The starting design is a 64-residue minibinder that lays its second and third helices against a helical surface of Cmr5, a CRISPR type III-B/RAMP module-associated protein from Cyanobacteriota. All structures and binding effects here are computed, and none has been tested experimentally.

Target sequence: MNWQPYNLDQEAQRLVLAFRNKEGVIGQSHKMRVTVAYGLERFWGEHLRLLGKNDAKEREKGKYWQSVWKEFVRIMKRTGVELPSDEISDRNTEQIEEVAKKLWSLSLDDQKICLSVLTQFCDSLVWWTQRYKKAGDREEEV

Starting binder sequence: QSLIEEFLEEVRKAKTKEEMLEVFEETAEFLDKYDDDEDDEEFEEFWSVLSQVVELFEERYLNQ

Predicted complex (target, then binder):
């Protein structure tokens, strides 16, 4: 077993740090971990839902989901699994259906590998989120 | 009613994969609205329980 998740932890830390200063955004990491149980297309689709919101705070959550998906696609490319990473509008029904069909059409083996890696990635996102929230609380006390 | 007791009650009612996914969807909506400013020991305990239930679900239904 030669795959090593060392890039997962480092990339998760980078993403959490990049969004740490956006109020209420990195808490989405917990929702991400739960959302993996629904599968790849639900996870992918959440950024479309959030980026389409009228509320700027909700759109910042959507940017976090989108950045996580893009990094996940990069990680999976190293394993030989090609995932869609195109930016599309939530109003373009045909493009949304094409991406969902691609995700649905992955072989069962590829889906299992993707979900396994995504689970580990989200576990790292949650771990770093919890650490940086606790560090922020400590700094506020000082 | 504690968050954990309410969650476990919904888990106990769920008899199918689809019903469990509905529980997780409701839970995800709660997590989406949770106030990040609260460093709450109850939330950390809840997350511990929730993550274990998610892992058991994944083992039961995704190892097929």
């Amino acid at each position: 077993m030669n795959w090593q998740p060392y890039n997962l932890d480092q990339e998760a830390q980078r993403l959490v740090l990049a969004f740490r200063n956006k109020e209420g955004v990195i808490g989405q990491s917990h929702k991400m971990r739960v959302t993996v149980a629904y599968g790849l297309e639900r996870f992918w689709g959440e950024h479309l839902r959030l980026l389409g919101k009228n509320d700027a705070k909700e759109r910042e959550k959507g940017k976090y989901w989108q950045s996580v998906w893009k990094e996940f696609v990069r990680i999976m490319k190293r394993t030989g699994v090609e995932l869609p990473s195109d930016e599309i509008s939530d109003r373009n029904t045909e493009q949304i259906e094409e991406v969902a069909k691609k995700l649905w059409s992955l072989s069962l083996d590829d889906q299992k590998i993707c979900l396994s890696v995504l689970t580990q990635f989200c576990d790292s996102l949650v771990w770093w989120t919890q650490r940086y929230k606790k560090a922020g609380d400590r700094e506020e006390e000082v | 009613q504690s968050l954990i007791e309410e969650f476990l009650e919904e888990v106990r009612k769920a008899k199918t994969k689809e019903e469990m996914l509905e529980v997780f969807e409701e839970t995800a909506e709660f997590l989406d609205k949770y106030d990040d400013d609260e460093d709450d020991e109850e939330f950390e305990e809840f997350w511990s329980v929730l993550s274990q239930v998610v892992e058991l679900f994944e083992e039961r239904y995704l190892n097929q």

On the binder's helix 2, L21, F24, A28 and L31 cover the target's H30, K31, V34, A37 and Y38, while binder E25 and D32 form salt bridges with basic residues, including target R42 and K31. On helix 3, F43, W47, L50 and F57 supply nonpolar contacts, and E44 and E58 pair with the target's K134 and R33. This design is the first incumbent, the running best on which each trial is built.

## Trial 1: E44Q and V54G

Together, E44Q and V54G are predicted to weaken binding greatly. E44 had a salt bridge with target K134, and V54 grazed target R33 and A37. The variant cannot be placed reliably. Losing the charge could matter, as could putting a flexible glycine inside helix 3.

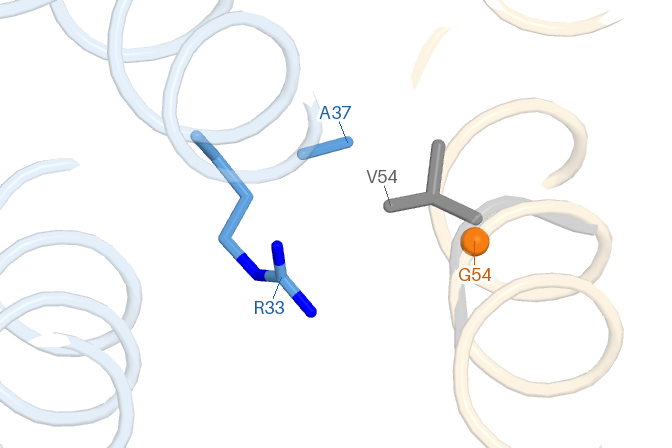
V54G is overlaid on the earlier pose, with the old side chain gray, the new residue orange, and target R33 and A37 blue. These views use one predicted model apiece and draw its polar contacts as dashes; only those that persist from model to model count as bonds in the text.

## Trial 2: A28M

A28M is predicted to strengthen binding. Alanine at this helix 2 position reached only target K31, whereas methionine also reaches V34, T35 and Y38. Its long, flexible side chain probably fills space that alanine left open, outweighing the lost contact between binder F24 and target A37. The variant becomes the incumbent.

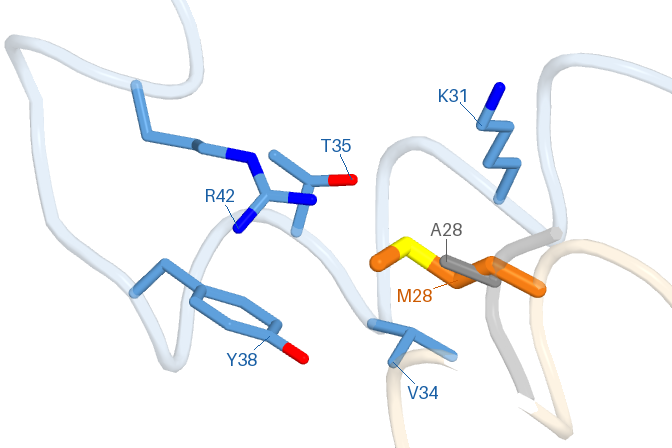
A28M is shown with target K31, V34, T35, Y38 and R42.

## Trial 3: D32Y and E38Y

With D32Y and E38Y, the design is predicted to bind far worse. D32 had a hydrogen bond to target Q28 and a salt bridge with K31. Tyrosine instead lies against target K31 and E46 and hydrogen-bonds to T35. The binder shifts, separating its L21 from target Y38 and its F24 from target V34. Binder position 38 makes no lasting contact either way, so D32Y is the likelier cause, though it is not tested alone.

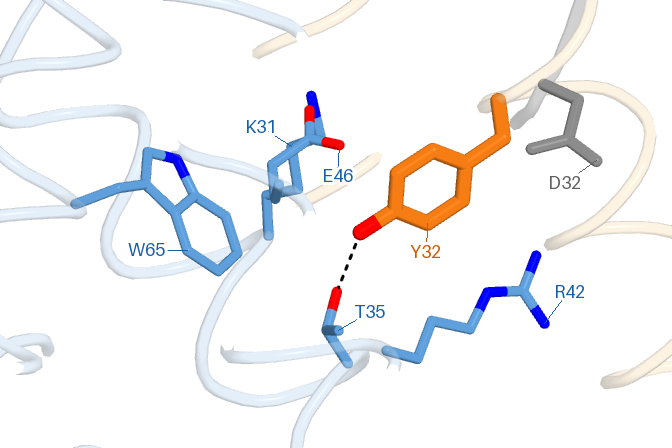
D32Y appears with target K31, T35, R42, E46 and W65, with the old binder overlaid on the new pose.

## Trial 4: E38L and E44S

Combining E38L with E44S is predicted to weaken binding sharply. The binder's loop residue E38 had no stable partner, while serine cannot replace E44's salt bridge to target K134. That loss may contribute, but there is no dependable pose to check it against.

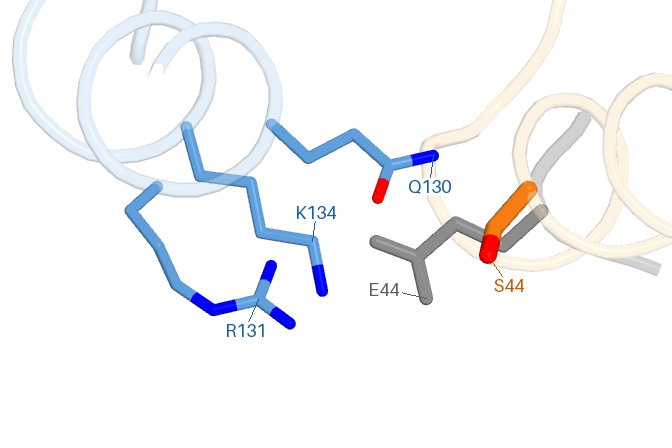
E44S is overlaid on the earlier pose beside target Q130, R131 and K134.

## Trial 5: D36W and W47H

The variant carrying D36W and W47H is predicted to bind much worse. D36 only brushed target G24, but W47 spanned target H30, R33, V34 and V126. A smaller, more polar histidine probably covers that patch poorly, although the bulky loop substitution could also hurt. The new binding arrangement is uncertain.

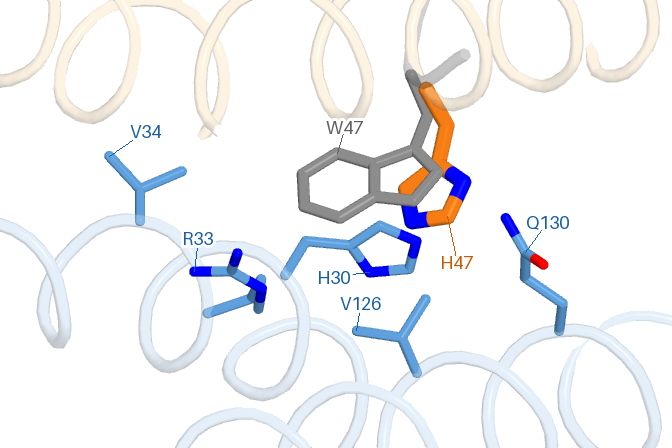
W47H is overlaid on the earlier pose among target H30, R33, V34, V126 and Q130.

## Trial 6: L21I

L21I is predicted to weaken binding. Isoleucine still touches target Y38, but the backbone hydrogen bond from position 21 disappears, as does a hydrogen bond from binder E25 to the same tyrosine. Binder M28 and L31 also lose contacts. Branching closer to the backbone may disturb how helix 2 settles.

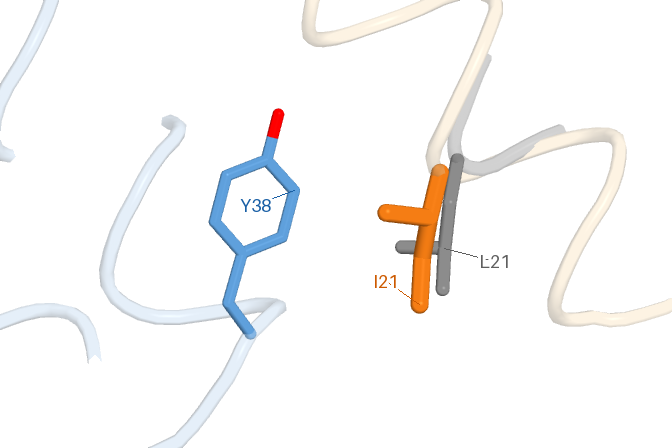
L21I is shown beside target Y38.

## Trial 7: D36A and V54A

The pair D36A and V54A is predicted to weaken binding substantially. D36 was peripheral, while V54 rests on target V34 in the incumbent. Alanine may be too short to keep that contact, but the variant has no trustworthy pose and the two effects cannot be separated.

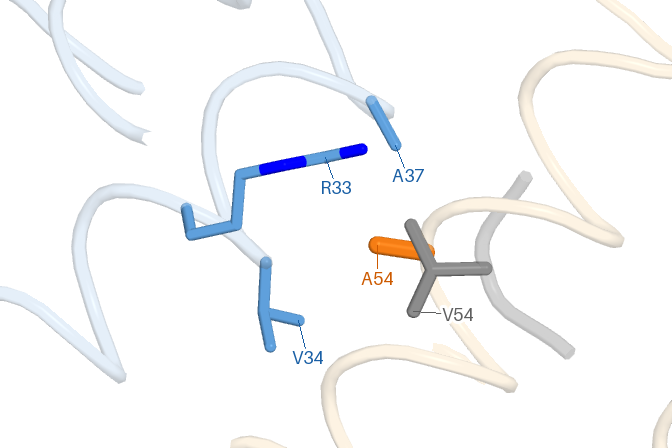
V54A is shown with target R33, V34 and A37.

## Trial 8: L31G and E58D

After L31G and E58D, the design is predicted to bind far worse. Glycine removes the side chain that met target H30 and may loosen helix 2. Aspartate keeps E58's charge but has less reach toward target R33. Either could explain why no convincing pose emerges.

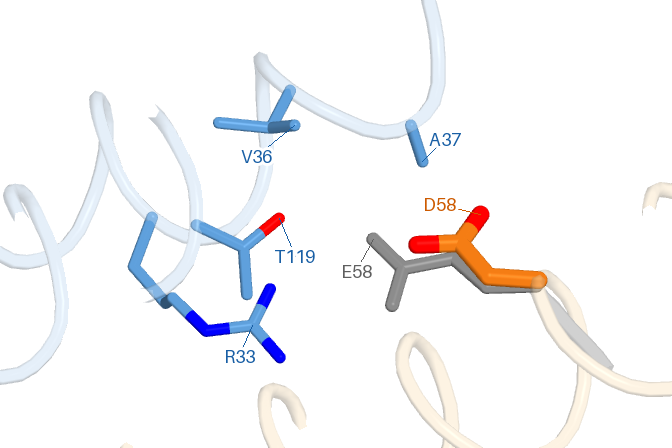
E58D is shown with target R33, V36, A37 and T119.

## Trial 9: F24L and L31M

F24L with L31M is predicted to weaken binding. F24 lay against target V34 and Y38, whereas leucine only skims Y38. M31 fails to hold L31's contact with target H30, and binder F43 loses that partner too. Both replacements are hydrophobic, which suggests that shape also matters here.

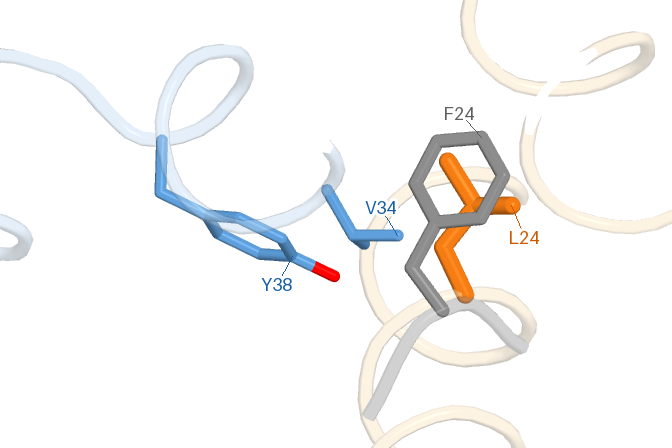
F24L appears beside target V34 and Y38.

## Trial 10: F57W

The F57W variant is predicted to bind much worse. Phenylalanine sat on target A37, but tryptophan finds no consistent contact, and binder L62 comes off A37 as well. The larger ring probably fits poorly where helix 3 approaches this small residue.

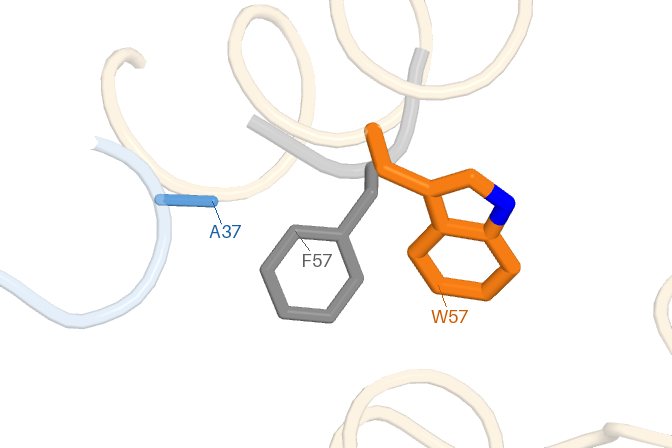
F57W is shown with target A37.

## Trial 11: D35G and D36G

D35G and D36G together are predicted to strengthen binding. Of these loop aspartates, only D36 grazed the target, at G24. Both glycines lightly touch target G27, and G36 also approaches target T129 and K133. Binder L31 gains target K31 and V34, and binder Q64 adds a backbone hydrogen bond to target K112, although M28 loses target T35. A more flexible, less acidic loop may let the helices seat better. Both substitutions join A28M in the incumbent.

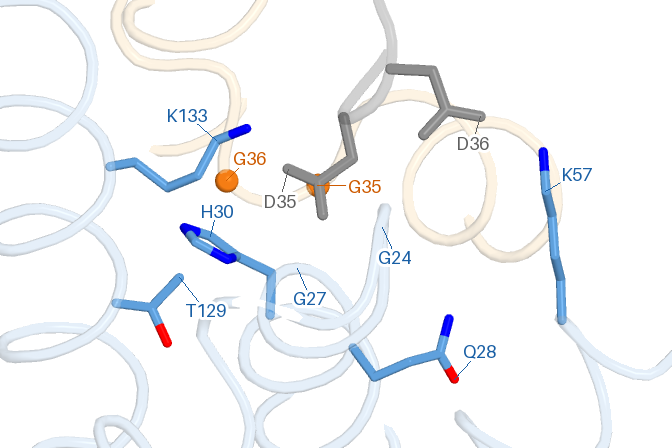
D35G and D36G are shown with target residues including G24, G27, T129 and K133.

## Trial 12: V54M

With V54M, the design is predicted to bind worse. Methionine keeps valine's contact with target V34 and adds R33, while binder M28 regains target T35. These added contacts do not explain the result.

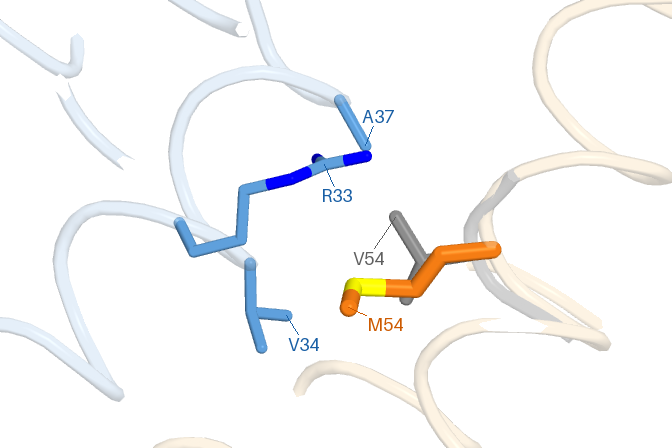
V54M appears with target R33, V34 and A37.

## Trial 13: G36Y and W47S

Introducing G36Y and W47S is predicted to weaken binding severely. Serine removes the broad ring that covered target H30, R33, V34 and V126, tyrosine adds bulk to the loop, and the pose becomes unreliable. As in trial 5, W47 looks important, but both trials also alter binder position 36.

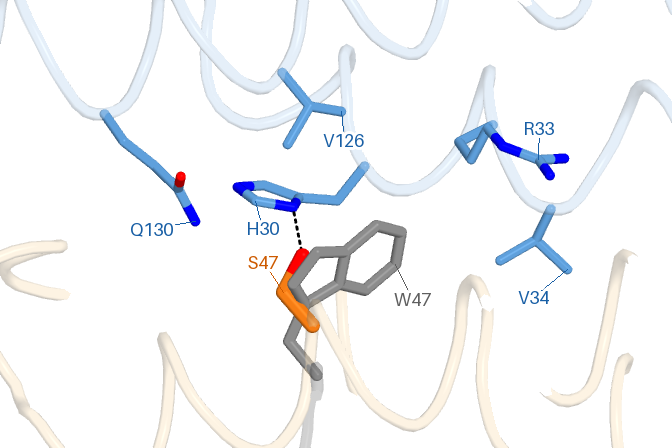
W47S is shown among target H30, R33, V34, V126 and Q130.

## Trial 14: E38D

E38D is predicted to leave binding essentially unchanged. Aspartate makes fuller contact with target K133 than glutamate did, but the charge is the same, and this loop position appears to tolerate either length. The incumbent keeps E38.

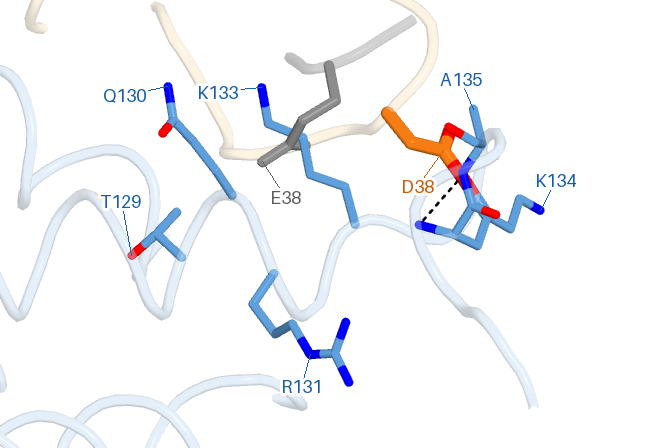
E38D is shown with target residues including T129, K133 and K134.

## Trial 15: S51W and E58Q

The design with S51W and E58Q is predicted to bind far worse. S51 had no regular partner, while E58 formed a salt bridge with target R33. Neutral glutamine gives up that charge pairing, and tryptophan might crowd the interface. With the variant's placement unresolved, both explanations remain open.

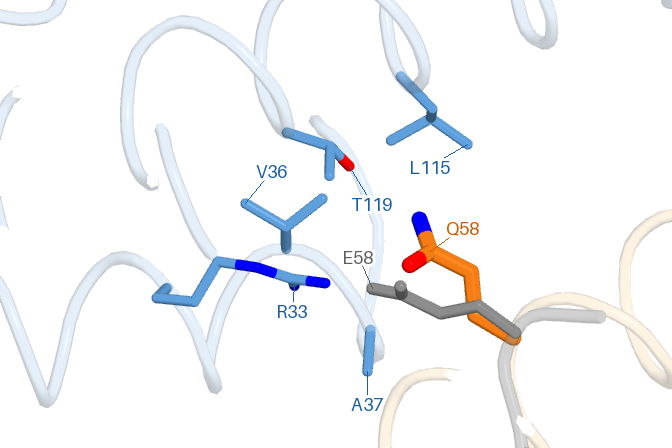
E58Q is overlaid on the earlier pose near target R33, V36, A37, L115 and T119.

## Trial 16: G35D and S51L

With G35D and S51L, the design is predicted to bind about as well as the incumbent. Position 35 trades a glancing contact with target G27 for one with G24. L51 reaches target R33, while binder F24 loses target V34. The substitutions may each be neutral or may cancel, and neither is kept.

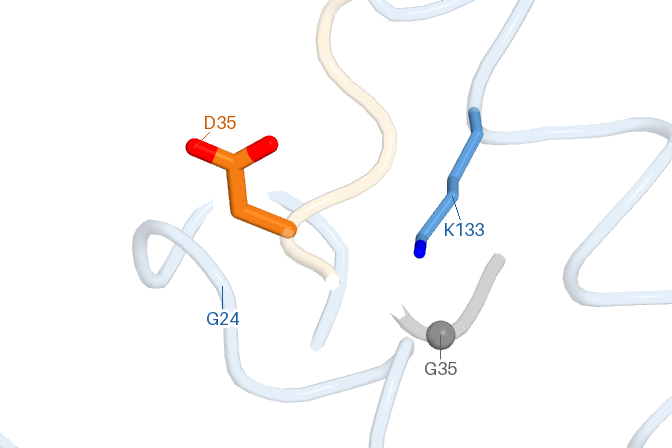
G35D appears near target G24 and K133, with the old binder overlaid on the new pose.

## Trial 17: M28Q and D39E

M28Q plus D39E is predicted to weaken binding greatly. Polar glutamine probably suits the surface of target K31, V34 and Y38 less well than methionine, and E39 retains the negative charge that sat near target D137. No reliable pose is available, and neither substitution is tested alone.

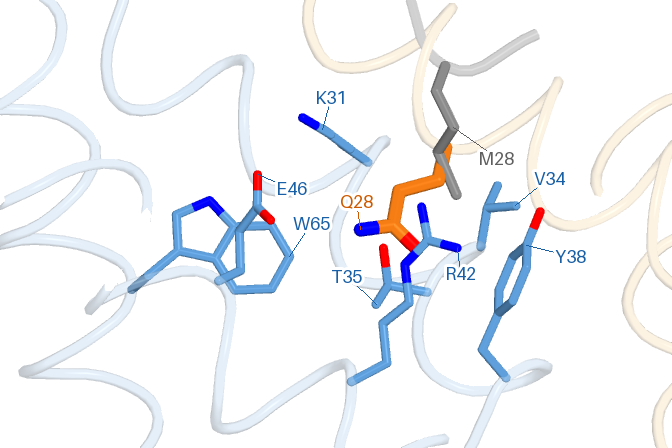
M28Q is overlaid on the earlier pose with target residues including K31, V34, T35 and Y38.

## The final design

The best design carries A28M, D35G and D36G. It is predicted to bind far better than the start, with a confidently modeled interface.

Final binder sequence: QSLIEEFLEEVRKAKTKEEMLEVFEETMEFLDKYGGDEDDEEFEEFWSVLSQVVELFEERYLNQ

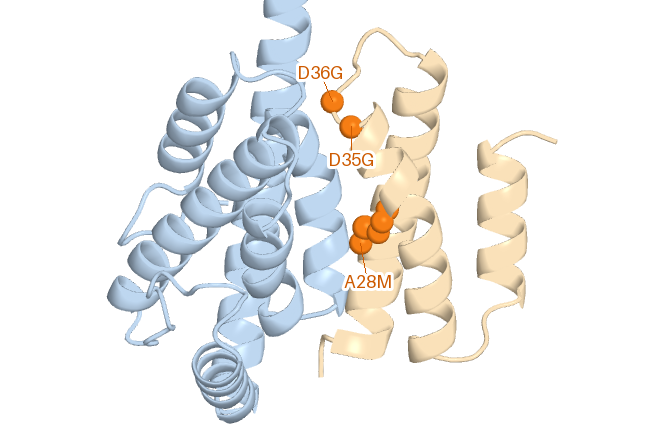
The final complex shows the target in pale blue and the binder in pale orange, with the substituted side chains as orange spheres.

The predictions favor close nonpolar coverage of the target helix running from H30 to Y38. On the binder's helix 2, that means leucine at 21 and a long hydrophobic side chain such as methionine at 28. On helix 3, it means valine at 54 and phenylalanine at 57. Paired substitutions give less direct support for keeping binder F24, L31 and the broad ring of W47, along with acidic D32 and E58 opposite target K31 and R33. In the connecting loop, glycines at 35 and 36 are favored over the original aspartate pair.

The predictions disfavor isoleucine at binder position 21 and the bulkier replacements tried at 54 and 57. They also argue against combinations that shrink the central hydrophobic residues, make them polar, or remove the flanking salt bridges.